# Mutating an antibody Fv against ferredoxin

The target is ferredoxin, a small iron-sulfur electron carrier, and the binder is an antibody Fv. Every structure and outcome here comes from computational prediction, with no assay behind it.

Target sequence: MPKVTFLIDNKTAEAQDGELLREVCQKNDFTLPFGCENGLCGTCLVAIKSGAEHLSPKTDQEKETLDVLMAYEDQRLACQCRVRGGDVTFDLE

Starting design: VH: EVQLVQSGAEVKKPGESLKISCKGSGYTLTNIKVGWVRQMPGKGLEWMGIIKIGRSKIRYSPSFQGQVTISADKSISTAYLQWSSLKASDTAMYYCARSRSGRTPLEFWGQGTLVTVSS VL: DIVMTQSPDSLAVSLGERATINCKSSQSVMLSLNGVNVLAWYQQKPGQPPKLLIYWATIRASGVPDRFSGSGSGTDFTLTISSLQAEDVAVYYCQQQYSSPRTFGQGTKVEIK

Structure prediction before any mutation:
């Protein structure tokens, strides 16, 4: 089972393979806000500290939103990520 | 409650330097972007540029690239707008503004800093 | 840069009548994958900072009266004040946030006729 760690909460939770990162965060009460949940508003912007290869690839819409957000290279929209094949650690930035 | 508080009005002479500030409060400090907007007397709003506080990523409007310096101090939640040599044409009201998130609007605005540059 | 052009430059409207302000972008500000238009409207009264009215072309910001509405798509957008009130005398600006640099329209001054 993939393990998902959010550094700001110092919390780790197990995820089902292919599970939306948003659902993992919400089910385990991670302190990460979500807004539109469609990759538009950027409220769920996070920095992937390790395990980026275990997240679903960026869609074109996520890429467009990340550019507008001036996102750092290691940042993703959590609402657009699925966890598969391994552990992920992330922080707010 | 989110607040943006700008430094006070400035009266300067051409050639002088100036650094004005925009201090934020009432929100988390992560992923914060602060934009700067100029309004010349009797004129419209002009986008100057934006800084992402934290790892200090900056984007300037082309017409302001090289004309001003945008910077920030994350430790005190403050963004800055700076001139190395003021011109009379820099006389304007300067606003800082913050988007709540990336593609969302400029929801929070500072009160403005009037900069007057005259001989 | 995306150029935002407003029309008219000024508008005089009788109290209680409809005011219509147009904003045209030099290229589409619509996100291709979901059709969202990344455009905002601001109101600025004399001596005050701008105030957000509408974002994403159609969504009213919190506390904005329902007489304000936004419409349009792609490159053509409209702000409508359905029944002008005395307190609505201001300059109105559109702004795109689709691409950097974010750019404003030149403004439309609304006055009581």
């Amino acid at each position: 089972m993939p393990k998902v760690t959010f550094l700001i909460d110092n919390k780790t939770a197990e995820a089902q393979d292919g599970e939306l990162l948003r659902e993992v965060c919400q089910k385990n009460d991670f302190t990460l806000p979500f807004g539109c949940e469609n990759g538009l508003c950027g409220t769920c912007l996070v920095a992937i500290k390790s395990g980026a290869e275990h997240l679903s690839p960026k869609t074109d819409q996520e890429k467009e939103t990340l550019d507008v957000l001036m996102a750092y290279e290691d940042q993703r929209l959590a609402c657009q990520c699925r966890v598969r094949g391994g552990d992920v650690t992330f922080d707010l930035e | 409650e989110v607040q943006l508080v700008q430094s006070g009005a400035e009266v300067k002479k051409p050639g002088e330097s100036l650094k004005i500030s925009c201090k934020g409060s009432g929100y988390t400090l992560t992923n914060i972007k602060v934009g700067w907007v100029r309004q010349m007397p009797g004129k419209g709003l002009e986008w100057m540029g934006i800084i992402k506080i934290g790892r200090s990523k900056i984007r300037y409007s082309p017409s302001f690239q090289g004309q001003v310096t945008i910077s920030a101090d994350k430790s005190i939640s403050t963004a800055y707008l700076q001139w190395s040599s003021l011109k009379a044409s820099d006389t304007a009201m300067y606003y800082c503004a913050r988007s709540r998130s990336g593609r969302t609007p400029l929801e929070f605005w500072g009160q403005g800093t009037l900069v007057t540059v005259s001989s | 840069d995306i150029v935002m052009t407003q029309s008219p430059d000024s508008l005089a409207v009788s109290l209680g009548e409809r005011a219509t302000i147009n904003c045209k972008s030099s290229q589409s500000v619509m996100l291709s994958l979901n059709g969202v238009n990344v455009l905002a409207w601001y109101q600025q009264k004399p001596g005050q900072p701008p105030k957000l009215l509408i974002y994403w072309a159609t969504i009213r910001a919190s506390g904005v009266p329902d007489r304000f509405s936004g419409s349009g798509s792609g490159t053509d957008f409209t702000l409508t004040i359905s029944s002008l009130q005395a307190e609505d005398v201001a300059v109105y600006y559109c702004q795109q946030q689709y691409s950097s640099p974010r750019t404003f329209g030149q403004g439309t001054k609304v006055e009581i006729k």

Numbering is sequential along each chain, so it may differ from standard antibody schemes. Binder residues are marked heavy or light.

In the starting model, CDR-H2 lies along the target loop carrying Met70, Tyr72 and Asp74, while CDR-H1 reaches target Leu45, Gln75 and Glu93. CDR-H3 sits between the target loop around Leu40 and Cys41 and the helix bearing Glu64, Thr65 and Val68. The light chain gathers mostly around target Leu40. This design is the first baseline, and each mutant is built on and compared with the best design so far.

## 1. Heavy Leu29, Gly54 and Gly102

Changing heavy leucine 29 to isoleucine, glycine 54 to arginine and glycine 102 to valine is expected to reduce affinity. The mutant has no reliable pose. In the baseline, heavy Leu29 and Gly54 only graze the target, while heavy Gly102 makes a backbone hydrogen bond with target Cys41. Either glycine site may be short of room, but the effects cannot be separated.

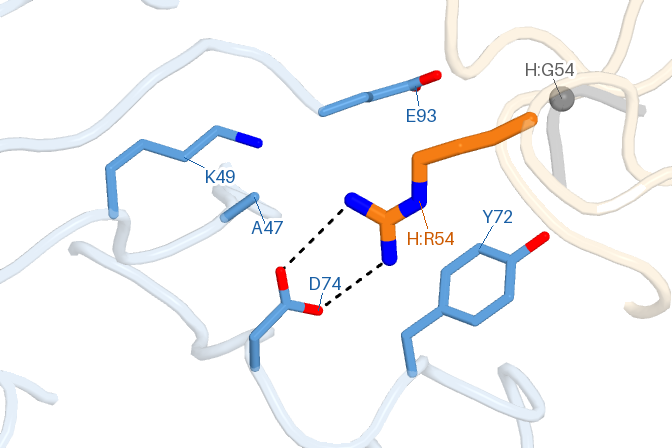
Heavy glycine 54 to arginine near target Tyr72, Asp74 and Glu93, with the old side chain gray, the new one orange and target residues blue. These views use one predicted model apiece and draw its polar contacts as dashes; the text follows the consensus of the predictions, so the two can differ.

## 2. Heavy Gly54, Arg55 and Arg103

A mutant with heavy glycine 54 to valine, arginine 55 to leucine and arginine 103 to methionine scores below the baseline. Its placement is uncertain. The substitutes cannot reproduce heavy Arg55's salt bridge to target Asp74 or heavy Arg103's hydrogen bonds to target Thr65 and the Glu64 backbone. Any of the three mutations could be responsible.

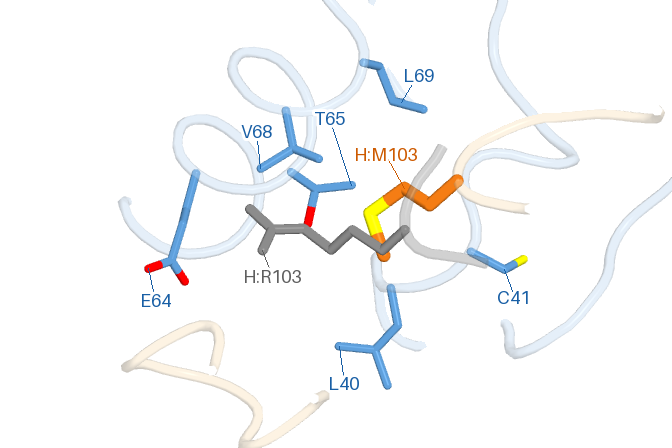
Heavy arginine 103 to methionine among target Leu40, Glu64, Thr65 and Val68.

## 3. Heavy Arg55

On its own, heavy arginine 55 to phenylalanine is expected to reduce affinity. No convincing complex emerges. In CDR-H2, the arginine rests against target Tyr72 and pairs with target Asp74, despite the like charge of target Lys49 nearby. A phenyl ring could supply packing but no charge, which suggests that the salt bridge matters.

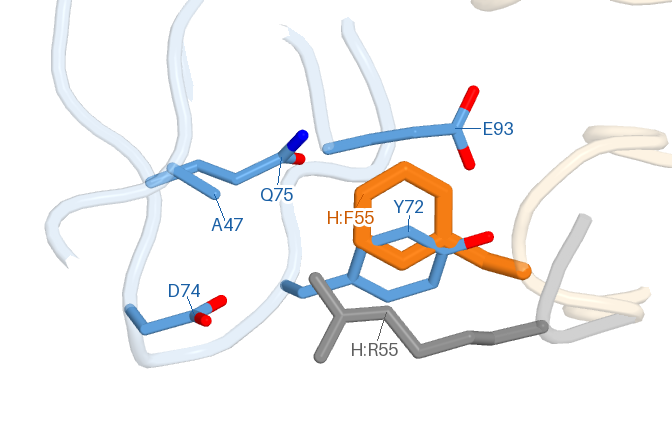
Heavy arginine 55 to phenylalanine, overlaid on the baseline pose beside target Tyr72 and Asp74.

## 4. Heavy Ile58

Heavy isoleucine 58 to threonine scores about level with the baseline and is not kept. Both side chains merely brush target Met70, so this CDR-H2 position seems peripheral. Heavy Asn31 loses its hydrogen bond to the target Leu92 backbone at no evident cost.

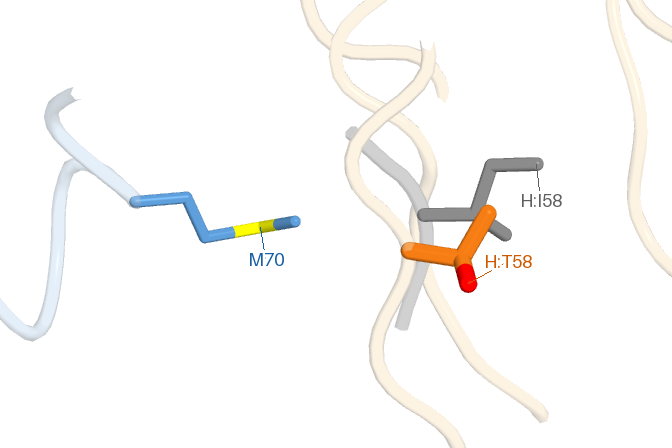
Heavy isoleucine 58 to threonine near target Met70.

## 5. Light Trp56

With light tryptophan 56 to phenylalanine, the design scores below the baseline. The CDR-L2 indole covers target Leu40 and Cys41, and a smaller ring may cover them less well in this baseline. That is tentative, because the mutant cannot be placed with confidence.

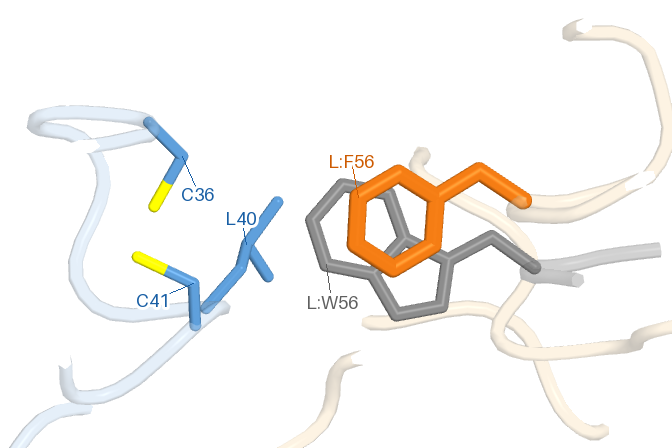
Light tryptophan 56 to phenylalanine beside target Leu40 and Cys41.

## 6. Heavy Gly102

Mutating heavy glycine 102 to asparagine is expected to reduce affinity. The model finds no dependable pose. Glycine brings the CDR-H3 backbone close enough to hydrogen-bond with target Cys41, and a side chain may crowd that approach or restrict the turn of the loop.

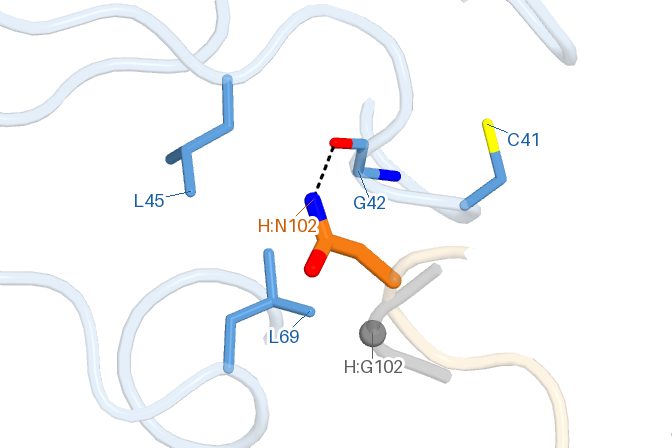
Heavy glycine 102 to asparagine near target Cys41, Gly42, Leu45 and Leu69.

## 7. Heavy Thr30, Asn31 and Gly54

Together, heavy threonine 30 to serine, asparagine 31 to serine and glycine 54 to tyrosine score below the baseline. The resulting pose is unreliable. In the baseline, heavy Thr30 touches target Glu93, and heavy Asn31 lies against target Leu45 while hydrogen-bonding to target Gln75 and the Leu92 backbone. Serine may be too short to do the same, though the bulky tyrosine is an equally plausible cause.

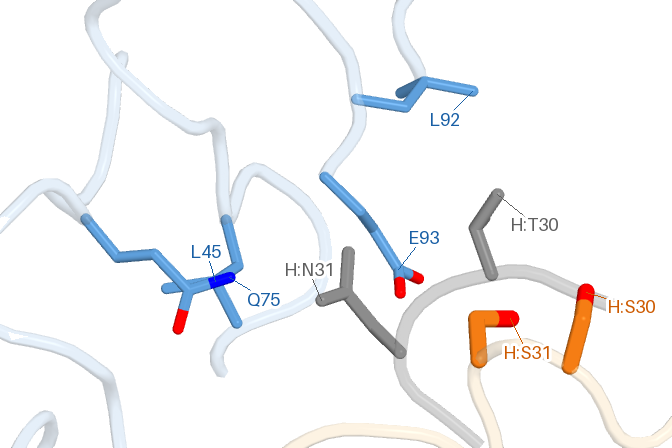
Heavy threonine 30 to serine and asparagine 31 to serine, with target Leu45, Gln75, Leu92 and Glu93.

## 8. Heavy Lys33, Ile53 and Ser99

The combination of heavy lysine 33 to leucine, isoleucine 53 to proline and serine 99 to threonine is expected to enhance affinity. All three mutations pass into the new baseline.

Heavy Lys33 only skims the hydrophobic run of target Val68, Leu69 and Met70, whereas leucine packs against Met70, a better chemical match. Heavy Pro53 grazes target Tyr72 as isoleucine does, and heavy position 99 makes no persistent contact either way. Heavy Gly54 gains a backbone hydrogen bond to target Tyr72, perhaps because proline shapes the loop, and heavy Arg103 loses its bond to target Thr65. The credit belongs to the set, since no member is tested alone.

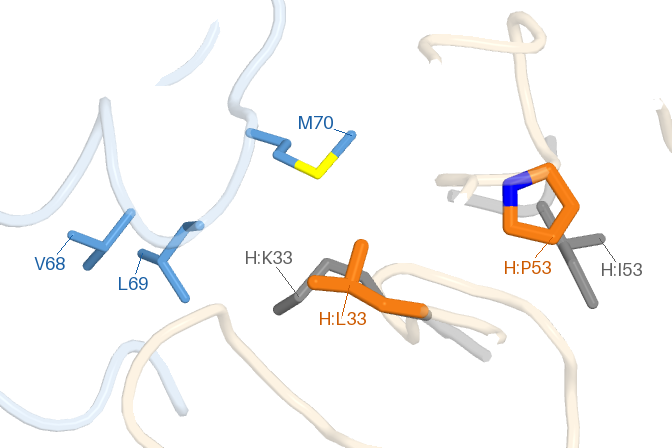
Heavy lysine 33 to leucine and isoleucine 53 to proline, with target Val68, Leu69 and Met70.

## 9. Light Thr58

Light threonine 58 to serine leaves predicted affinity essentially unchanged, and threonine stays. Neither residue makes lasting contact with the target from this part of CDR-L2, so the missing methyl group probably matters little.

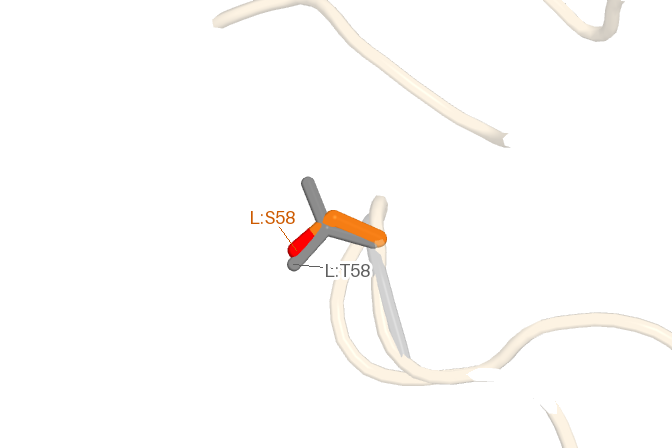
Light threonine 58 to serine, with the old binder overlaid on the new pose and no target residue close enough to draw.

## 10. Heavy Gly102

The heavy glycine 102 to proline mutant scores below the baseline. It yields no trustworthy pose. In the current baseline, the glycine's backbone hydrogen bond is with target Val68. Proline lacks an amide hydrogen and stiffens the backbone, and either property could disturb the fit of CDR-H3.

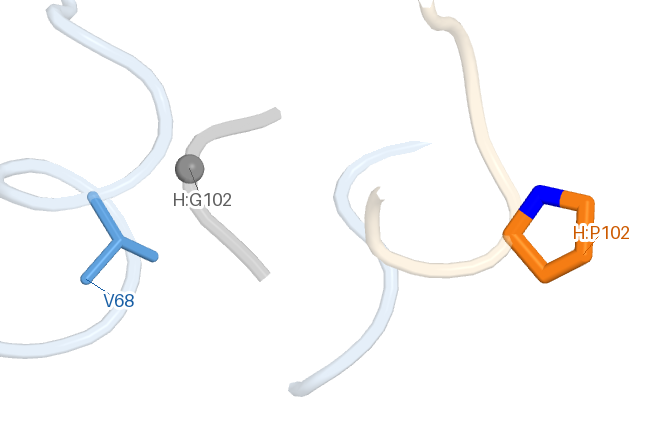
Heavy glycine 102 to proline, overlaid on the baseline pose near target Val68.

## 11. Heavy Arg103

Heavy arginine 103 to glutamine is expected to enhance affinity by a large margin, and this mutant becomes the baseline.

By this stage the arginine only packs against target Val68, with no salt bridge to reward its charge. Glutamine itself does little, lightly touching target Cys41, Thr43 and Leu69. The gains come elsewhere: heavy Lys52 adds hydrogen bonds to the target Leu69 backbone and, through its own backbone, to target Tyr72, while light Leu31 packs against target Glu64. The shorter, neutral side chain probably lets the surrounding loops settle better.

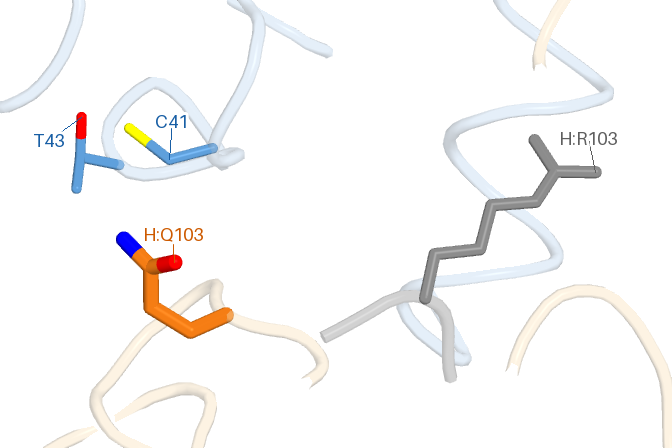
Heavy arginine 103 to glutamine near target Cys41 and Thr43, with the old binder overlaid on the new pose.

## 12. Heavy Arg55

Replacing heavy arginine 55 with tyrosine scores far below the baseline. Tyrosine keeps the packing and backbone hydrogen bond with target Tyr72, but the salt bridge to target Asp74 disappears. Heavy Asn31, Lys52 and Gly54 also lose hydrogen bonds, and a new salt bridge between heavy Lys74 and target Glu93 does not compensate. As with phenylalanine, a ring seems a poor substitute for the charge.

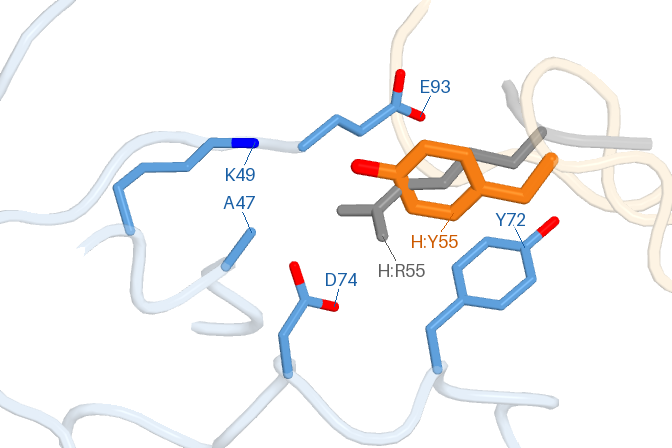
Heavy arginine 55 to tyrosine beside target Lys49, Tyr72 and Asp74.

## 13. Heavy Thr30, heavy Arg59 and light Trp56

Heavy threonine 30 to alanine, heavy arginine 59 to lysine and light tryptophan 56 to leucine together score on a par with the baseline, and none is kept. Heavy Ala30 packs against target Leu92 as well as Glu93. Heavy Lys59 gives up the arginine's salt bridge to target Asp67 and its packing on Met70, and light Leu56 meets target Asn38 instead of Leu40 and Cys41. Heavy Asn31 also loses a hydrogen bond to the target Leu45 backbone.

The contacts do not explain why this costs so little. Evidently light Trp56 is replaceable in this setting, despite the earlier phenylalanine result.

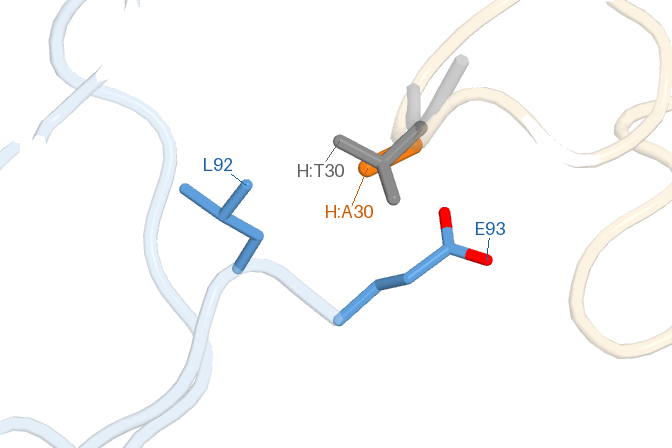
Heavy threonine 30 to alanine beside target Leu92 and Glu93.

## 14. Heavy Arg55

Heavy arginine 55 to leucine, this time alone, is expected to reduce affinity sharply. The complex no longer has a well-defined pose. Leucine cannot pair with target Asp74, a shortcoming it shares with phenylalanine and tyrosine, so the lost charge is the simplest common explanation.

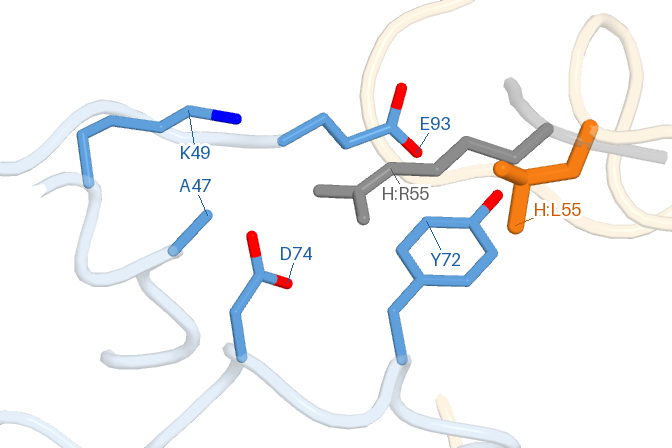
Heavy arginine 55 to leucine, overlaid on the baseline pose near target Lys49, Tyr72 and Asp74.

## 15. Light Tyr98

Predicted affinity holds about steady with light tyrosine 98 to aspartate, which is not carried forward. The CDR-L3 tyrosine packs and hydrogen-bonds with target Glu64, whereas aspartate only grazes target Val68. Heavy Lys52, light Leu33 and light Arg102 also lose contacts. These losses may be offset as heavy Lys74 pairs with target Glu93 and heavy Thr104 packs against target Val68.

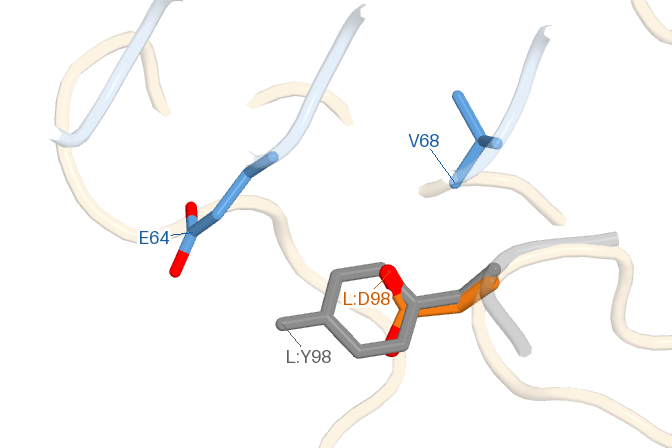
Light tyrosine 98 to aspartate near target Glu64 and Val68.

## 16. Heavy Gly102, light Leu33 and light Val36

A mutant combining heavy glycine 102 to leucine, light leucine 33 to isoleucine and light valine 36 to glutamine scores far below the baseline. The pose shifts. Where heavy Gly102 only skims the target, leucine packs against target Val68 and Met70 and makes a backbone hydrogen bond with Val68. Light Ile33 keeps target Gln61 but loses Gln80, and light Gln36 abandons the valine's contact with target Leu40.

Despite other new contacts, heavy Lys52 and Gly54 lose hydrogen bonds to target Tyr72, and Lys52 also lets go of the target Met70 backbone. Added bulk in CDR-H3 may displace CDR-H2, though the light chain mutations could contribute.

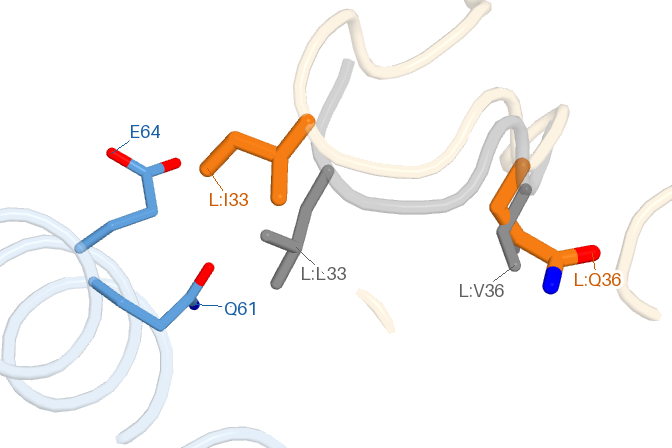
Light leucine 33 to isoleucine and valine 36 to glutamine, with target Gln61 and Glu64 and the old binder overlaid on the new pose.

## 17. Light Asn34

Light asparagine 34 to threonine is expected to have little effect on affinity, so the baseline stands. Both small polar residues hydrogen-bond from CDR-L1 to the target Gly39 backbone, and the packing simply moves from target Leu40 to Gly39.

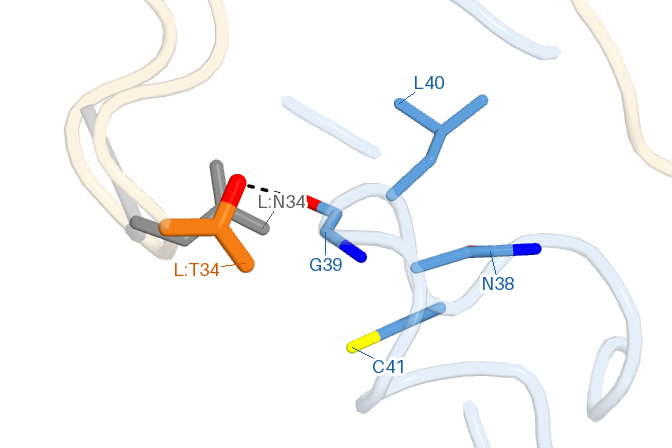
Light asparagine 34 to threonine beside target Gly39 and Leu40.

## The final design

The best design is mutant 11, which scores far above the start and has a confidently predicted interface. It carries four heavy chain mutations: lysine 33 to leucine, isoleucine 53 to proline, serine 99 to threonine and arginine 103 to glutamine.

Final sequence: VH: EVQLVQSGAEVKKPGESLKISCKGSGYTLTNILVGWVRQMPGKGLEWMGIIKPGRSKIRYSPSFQGQVTISADKSISTAYLQWSSLKASDTAMYYCARTRSGQTPLEFWGQGTLVTVSS VL: DIVMTQSPDSLAVSLGERATINCKSSQSVMLSLNGVNVLAWYQQKPGQPPKLLIYWATIRASGVPDRFSGSGSGTDFTLTISSLQAEDVAVYYCQQQYSSPRTFGQGTKVEIK

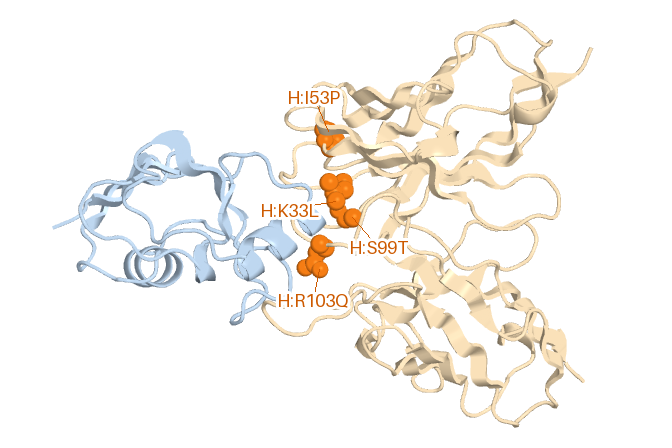
The final complex, with the target pale blue, the binder pale orange and side chains that differ from the start as orange spheres.

## What this ferredoxin wants from a binder

The predictions favor a firm CDR-H2 grip on the target loop from Met70 to Asp74. The clearest preference is for arginine at heavy 55, pairing with target Asp74 while lying against Tyr72. Target Met70 takes nonpolar packing from heavy Leu33 and Ile50 and the stems of heavy Lys52 and Lys57, whose amines reach the target backbone. Heavy Asn31 adds a compact polar anchor at target Leu45, Gln75 and Leu92, although these positions are not tested singly.

In CDR-H3, the predictions favor glycine at heavy 102 and neutral glutamine over arginine at heavy 103. The light chain offers hydrophobic cover for target Leu40 through Val36 and Trp56, and hydrogen bonds to target Glu64 through Ser32 and Tyr98. There is some latitude at light 34, 58 and 98 and at heavy 58.

The mutations to avoid, on these predictions, are uncharged replacements for heavy Arg55 and added side chains at heavy 102. Enlarging heavy Gly54 also looks risky, though it is only tried alongside other mutations. New local contacts are a poor guide if they come at the expense of the CDR-H2 grip.